# Side-chain swaps in a nanobody against L-rhamnose mutarotase

Target, bacterial L-rhamnose mutarotase: MLRKAFVMSVFPDSHDEYQRRHNPIWPELAEVLKNHGAHHYSIFLDKQRNLLFGYVEVESEARWEAIAQTDVCQRWWKHMGDVMPSNPDNSPISDALDPVFYLD

Starting nanobody binder, numbered sequentially along the chain: ELQLVESGGGLVQAGGSLTVSCAASGDINSIYKWGWSRQAPGKERELVAEITRRGRTFYADTVKGRFTISRDNAKNTLYLQMNSLKPEDTAMYYCAAEEFRGGRLLYHWGQGTQVTVSG

In silico complex, binder last:
């Protein structure tokens, strides 16, 4: 599986709401993620810097990218728009992180 | 780049009302705080009012109860309703936005609109 890490931001007044919306995420969204081969998906919050660090393991880059085209993902992005910065298409503003260490 | 253009300034009598508007060009999804500052001749610029993405508001003590800030995200527009205006409210009113990207704040300012309160 491919390991992916990325960084996003959350608005300073929205930490608790972001966490609340992810505990749990929509069941339909969880199903889409699993059906597209996403595993071990974690998001960590740096409260001081208002940063969210995501980690996920994916079976296929193409299947991971296809999640964005689903109706469920697009509705989720719109739903999250008031707690985090987003692009014009409502996707979260996100930067990929480079791997620098791995220990089996 | 996000650009801000103010409008609606003018001359008004003391006790009157005025609405100033700020139009944002581009997408406002990454604006965290959007607000108004003012600067009178010979004075320092002061924060007047601001509103967050989730709708939390702040008002300077000098305008509380008289001014109301609101945002219309569908129109990409910020408003300041100013009631019970006083000569002391005479100033250039600047729209300002704090864009939040990658954990950093980017500040955007308009050119200002003049509000003059006579009497």
């Amino acid at each position: 599986m491919l390991r992916k890490a990325f960084v996003m931001s959350v608005f300073p007044d929205s930490h608790d709401e972001y966490q609340r919306r992810h505990n749990p995420i929509w069941p339909e969204l969880a199903e889409v993620l699993k059906n597209h081969g996403a595993h071990h998906y974690s998001i960590f919050l740096d409260k001081q810097r208002n940063l969210l660090f995501g980690y996920v393991e994916v079976e296929s880059e193409a299947r991971w990218e296809a999640i964005a085209q689903t109706d469920v993902c697009q509705r989720w992005w719109k739903h999250m728009g008031d707690v985090m910065p987003s692009n014009p298409d409502n996707s979260p503003i996100s930067d990929a992180l480079d791997p620098v260490f791995y220990l089996d | 780049e996000l650009q801000l253009v103010e409008s609606g300034g003018g001359l008004v009598q003391a006790g009157g009302s005025l609405t100033v508007s700020c139009a944002a060009s581009g997408d406002i999804n990454s604006i965290y705080k959007w607000g108004w500052s003012r600067q009178a001749p010979g004075k320092e610029r002061e924060l007047v009012a601001e509103i967050t993405r989730r709708g939390r508001t702040f008002y300077a003590d000098t305008v509380k109860g008289r001014f109301t800030i609101s945002r219309d995200n569908a129109k990409n527009t910020l408003y300041l309703q100013m009631n019970s205006l006083k000569p002391e409210d005479t100033a250039m009113y600047y729209c300002a936005a704090e864009e939040f990207r990658g954990g950093r704040l980017l500040y955007h300012w308009g050119q200002g609109t003049q509000v003059t309160v006579s009497g």

Every structure and binding effect described here is computed, not measured.

## Trial 1: N29T/F100S

For the binder in complex with the target, N29T/F100S is predicted to be an affinity-reducing change. CDR1 trades an amide for a branched hydroxyl side chain, and CDR3 loses an aromatic ring. Neither design has a reliable placement on the target, so contacts cannot explain the result. The starting design remains the current lead.

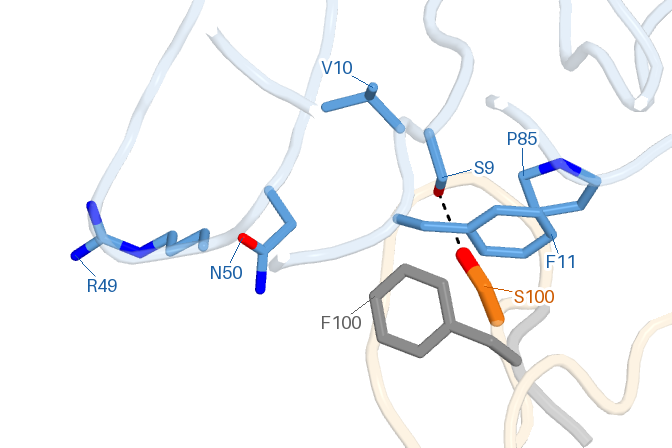
Binder swap F100S, with the old side chain in gray, the new one in orange and target residues including S9, F11 and P85 in blue. Throughout, dashed lines are the polar contacts of just the one model drawn; the description keeps to bonds found in a majority of the models.

## Trial 2: N29F/G103L

Against the current lead, N29F/G103L loses on predicted affinity. Both swaps add hydrophobic bulk, replacing a polar asparagine in CDR1 and a flexible glycine in CDR3. The binder's position is uncertain before and after, and neither swap can be singled out.

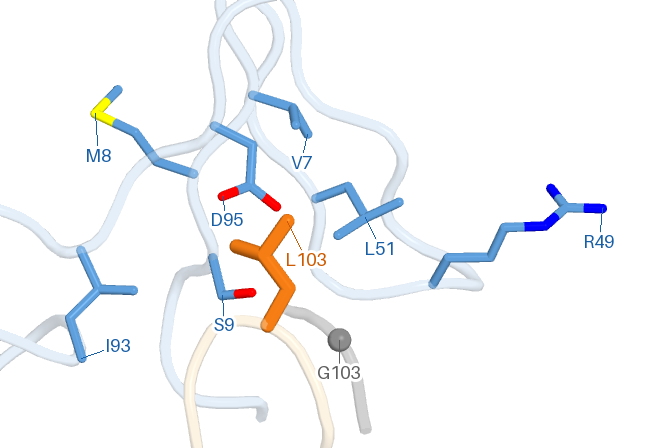
Binder swap G103L, with target residues including V7, S9, L51 and I93.

## Trial 3: R53K/R54F

Carrying R53K/R54F, the binder forms a modelled interaction with the target that is weaker than that of the current lead. In CDR2, lysine keeps the positive charge at position 53, while phenylalanine removes it at 54. Neither design settles into a dependable pose, so the cause stays open.

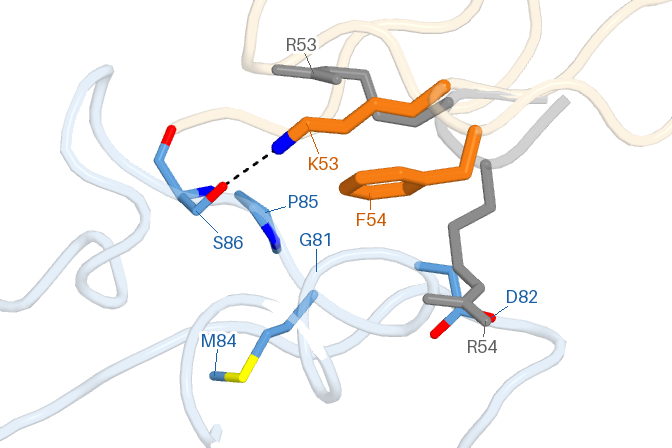
R53K/R54F, with the old binder laid onto the new pose beside target G81, D82, M84, P85 and S86.

## Trial 4: T52G

T52G is worth a look, because it is predicted to impair binding. Glycine strips the hydroxyl and methyl groups from this CDR2 position and loosens the backbone. Either effect could matter, but both complexes are too uncertain to reveal a lost contact.

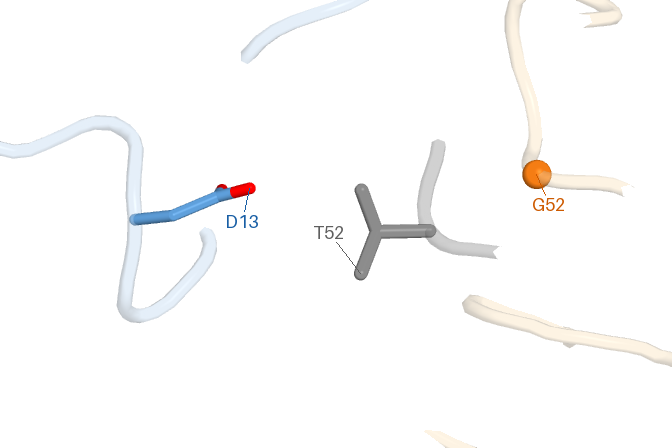
Binder swap T52G, with target D13.

## Trial 5: I31P/Y32L

I31P/Y32L is an affinity-reducing change in the computed complex. Proline constrains the CDR1 backbone, and leucine removes the ring and hydroxyl next door. There are no trustworthy contacts to compare on either side.

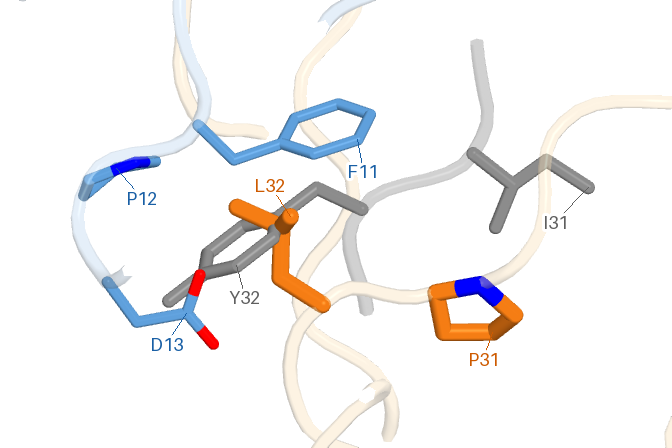
Binder swaps I31P/Y32L, with target F11, P12 and D13.

## Trial 6: I31E/R101Y

Against the current lead, I31E/R101Y loses on expected affinity. An acid enters CDR1 and a base leaves CDR3, both making the binder more negative. With neither design firmly placed, it is unclear whether charge or shape is responsible.

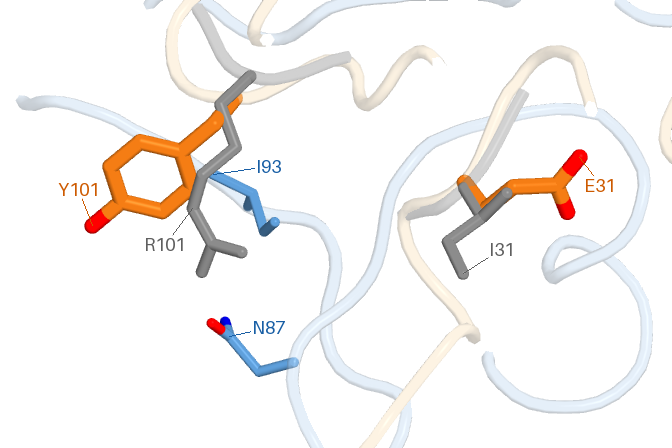
Binder swaps I31E/R101Y, with target N87 and I93.

## Trial 7: N29F/R54G

Carrying N29F/R54G, the binder is predicted to hold the target more weakly than the current lead does. Phenylalanine again replaces the CDR1 asparagine, this time alongside removal of a charged CDR2 side chain. The poses remain unresolved and offer no explanation. The starting design is still the current lead.

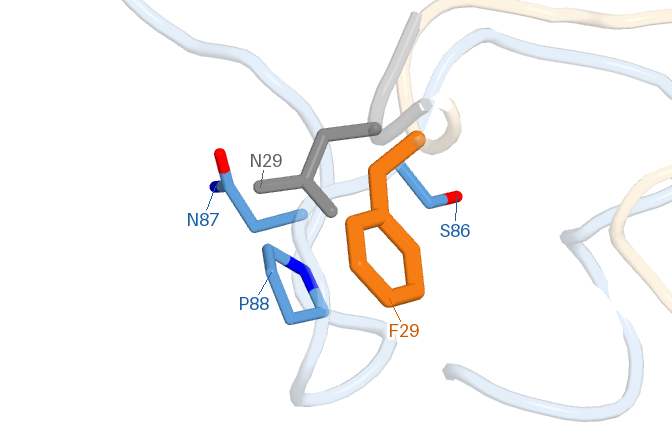
N29F, with the old binder laid onto the new pose beside target S86, N87 and P88.

## Trial 8: F100Y

F100Y is worth a look, because it improves predicted binding. The phenylalanine design has no reliable pose, whereas the variant places Y100 of CDR3 against target P12 and N50.

The only addition is a hydroxyl group. A ring with a polar tip plausibly suits a surface that combines a proline with an amide, although no hydrogen bond is identified. The variant becomes the current lead, and Y100 carries forward.

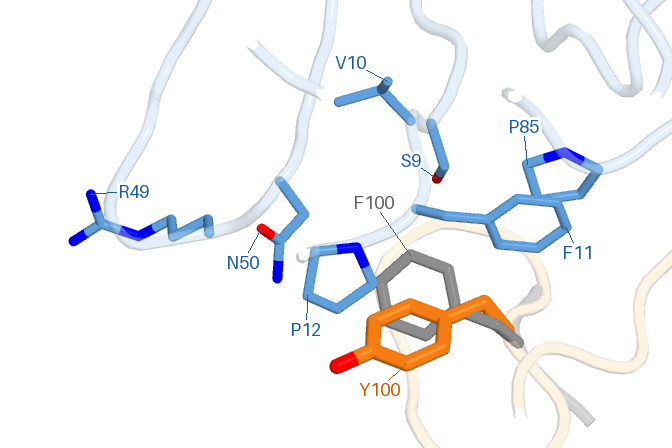
Binder swap F100Y, with target residues including S9, F11, P12 and N50.

## Trial 9: L105F

For the bound nanobody, L105F is computed to be an affinity-reducing change. L105 in CDR3 makes no lasting contact with the target, and with phenylalanine there the binder's placement becomes uncertain. The larger ring may be hard to accommodate in this version of the binder, but no specific contact shows why. The swap is not kept.

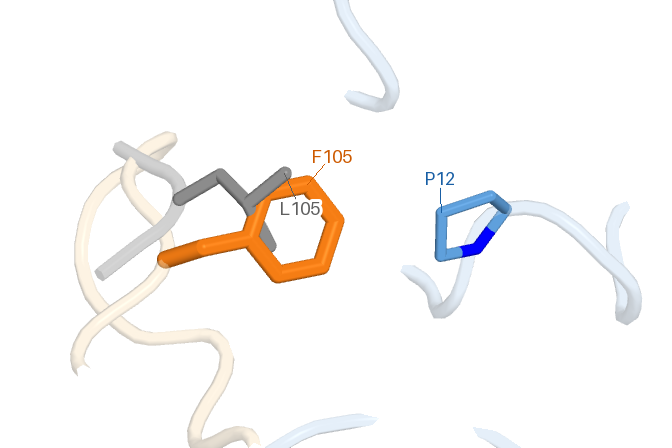
Binder swap L105F, with target P12.

## Trial 10: Y32L/R54H

Against the current lead, Y32L/R54H loses heavily on predicted affinity. Before the swaps, binder Y32 lies against target loop residues F11, P12 and D13. Binder R54 rests on the target acids E17 and D82, though close to the like charge of target R21.

The variant has no dependable pose. Leucine lacks tyrosine's broad, flat face, and histidine is shorter than arginine and mostly neutral, so either set of contacts could suffer.

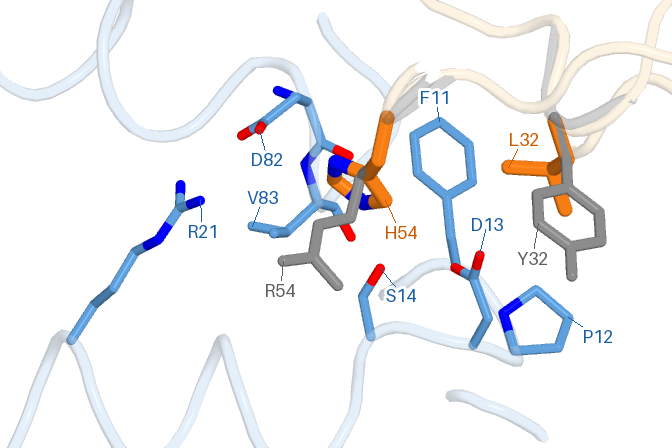
Y32L/R54H, with the variant laid onto the earlier design's pose beside target residues including F11, P12, D13, R21 and D82.

## Trial 11: S30R/W34M

Carrying S30R/W34M, the binder forms a modelled interaction that is far stronger than that of the current lead. In CDR1, S30 sits against target P85, while the longer R30 reaches target I93, perhaps using the nonpolar stretch of its side chain. Binder position 34 has no consistent target contact as either tryptophan or methionine, so any effect there is probably indirect.

Contacts also shift elsewhere. Binder N29 gains a backbone-to-backbone hydrogen bond with target S86, and binder R54 gains a salt bridge with target E17. Binder Y100 leaves target P12 and meets the strand residue S9, while binder D27 loses target P88. The gain may reflect this wider reseating and cannot be assigned to one swap. Both carry forward in the current lead.

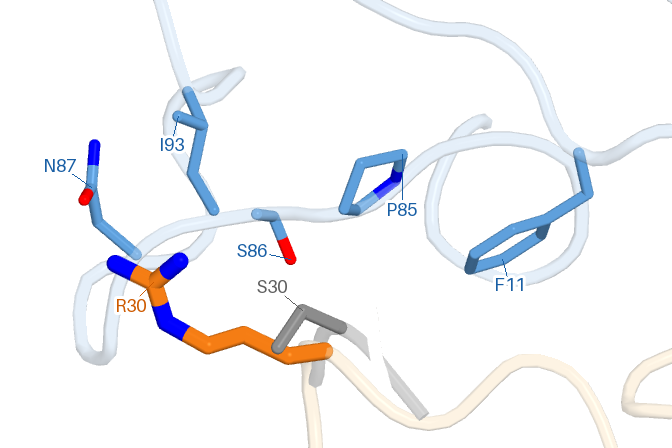
Binder swap S30R, with target F11, P85, S86, N87 and I93.

## Trial 12: N29G/R54K

N29G/R54K deserves a look, because it severely impairs predicted binding. In the current lead, binder N29 hydrogen-bonds to the backbones of target S86 and N87. Binder R54 forms its salt bridge with target E17 and also touches D82.

The variant cannot be placed reliably. Glycine can still make backbone hydrogen bonds but may leave CDR1 too mobile to hold them. Lysine keeps the charge but lacks arginine's reach and flat, multi-donor tip. Either swap could account for the loss, and neither is kept.

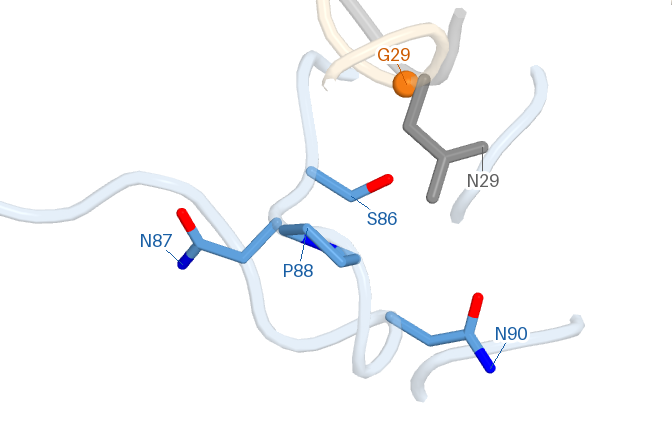
Binder swap N29G, with target S86, N87, P88 and N90.

## Trial 13: I31L/R56N

In the modelled complex, I31L/R56N is a strongly affinity-reducing change. Binder I31 only grazes target F11, and L31 makes no persistent contact. Binder R56 leans on target D13, while N56 hydrogen-bonds to it. Binder R54 also gains a salt bridge with target D82.

In CDR1, however, N29 loses its hydrogen bonds to target S86 and N87, and R30 loses target I93. These losses appear to outweigh the new polar contacts. The altered branching at binder position 31 may reshape the loop, though that swap is not tested alone. The current lead stands.

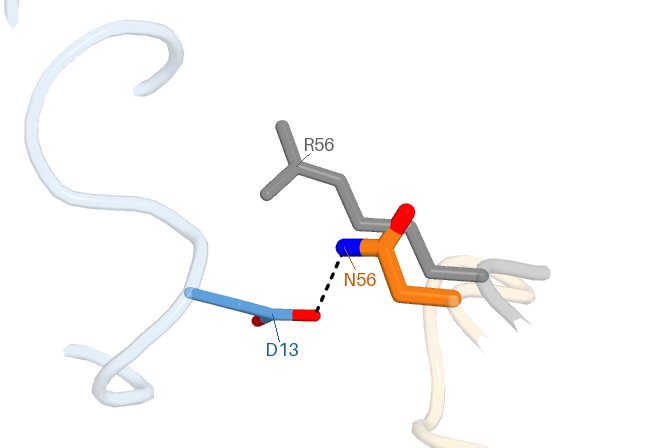
Binder swap R56N, with target D13.

## Trial 14: E99Y/L105F

Against the current lead, E99Y/L105F wins on predicted affinity. In CDR3, neither E99 nor Y99 keeps contact with the target. Binder L105 by now touches target P12, and F105 covers both F11 and P12, an aromatic ring and a proline that are natural partners for phenylalanine. Binder Y100 also picks up target I93.

L105F alone lowers predicted affinity in trial 9, so its value seems to depend on context, whether the accompanying E99Y or the interface as it sits after S30R/W34M. Both swaps join the current lead.

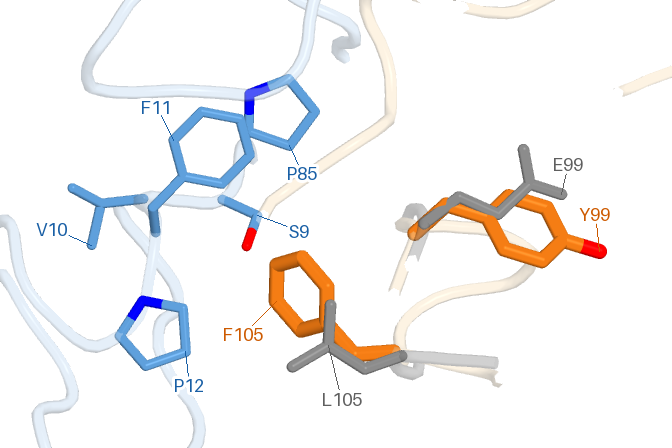
Binder swaps E99Y/L105F, with target S9, V10, F11, P12 and P85.

## Trial 15: R30S/F105L

Carrying R30S/F105L, the binder forms a computed interaction that is far weaker than that of the current lead. Where binder R30 presses against target I93, serine only skims F11, P85, S86 and I93. Where binder F105 covers target F11 and P12, leucine just brushes P12. Binder Y100 shifts from target I93 to F11.

The smaller side chains appear to loosen packing at both places. Binder M34 and Y99 are still present and do not make up for this, but the two reversions cannot be weighed separately. Neither is kept.

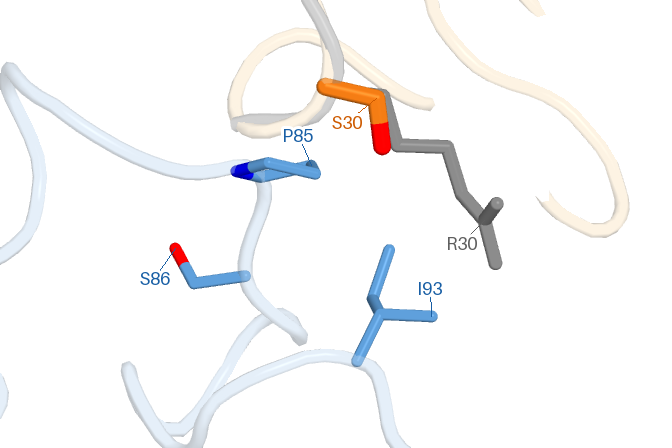
Binder swap R30S, with target P85, S86 and I93.

## Trial 16: R56K

R56K is worth a look, because it leaves predicted binding about where it is. Binder R56 touches target D13, whereas K56 finds no stable partner, and binder T52 also loses its packing against D13. These particular contacts therefore seem to contribute little. The current lead keeps R56.

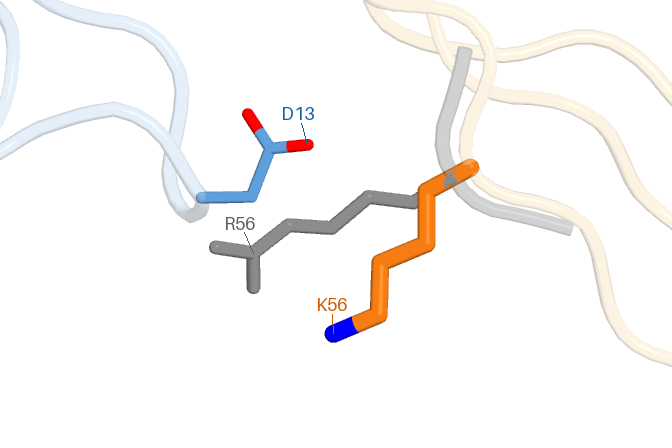
Binder swap R56K, with target D13.

## The final design and what the predictions favor

The best design of the series comes from trial 14 and carries S30R/W34M/E99Y/F100Y/L105F. It is predicted to bind far better than the start, with a confidently modelled interface.

Final sequence: ELQLVESGGGLVQAGGSLTVSCAASGDINRIYKMGWSRQAPGKERELVAEITRRGRTFYADTVKGRFTISRDNAKNTLYLQMNSLKPEDTAMYYCAAEYYRGGRFLYHWGQGTQVTVSG

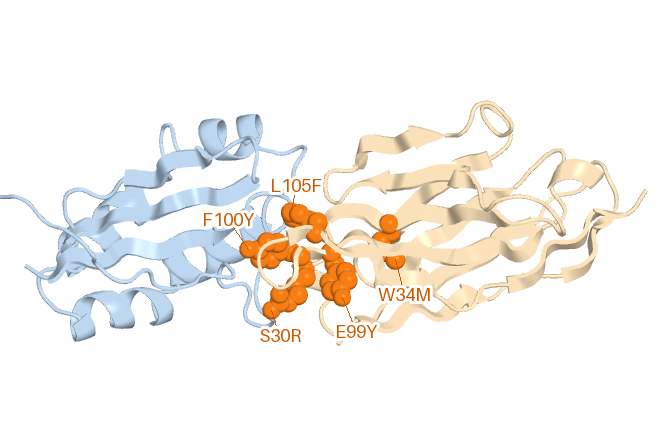
The whole final complex, with the target in pale blue, the binder in pale orange and side chains that differ from the start as orange spheres.

The predictions favor aromatic side chains around the target's S9 to D13 segment. Binder Y32 covers target F11, P12 and D13, and binder F105 shares F11 and P12, though it is favored only in combination with other swaps. Binder Y100 spans target S9, P85 and I93, and tyrosine over phenylalanine here is the only gain traced to a single swap.

In CDR1, they favor an asparagine at 29 that hydrogen-bonds to the target backbone at S86 and N87, and a long arginine at 30 that reaches target I93. In CDR2, they favor polar and basic side chains facing the target's acids. Binder T52 hydrogen-bonds to target D13, and binder R53 lies against target F11 and D82 while bonding to the G81 backbone. Binder R54 touches target E17 and D82, with its salt bridge going to D82 in the final model despite nearby target R21. Binder position 56 accepts arginine or lysine.

The predictions disfavor glycine at binder position 52 and shrinking positions 30 and 105 together. Every variant that replaces binder N29, I31, Y32, R53 or R54 also fares worse. These all come as paired swaps, so individual blame is uncertain, but the predictions favor keeping those residues even over close chemical relatives.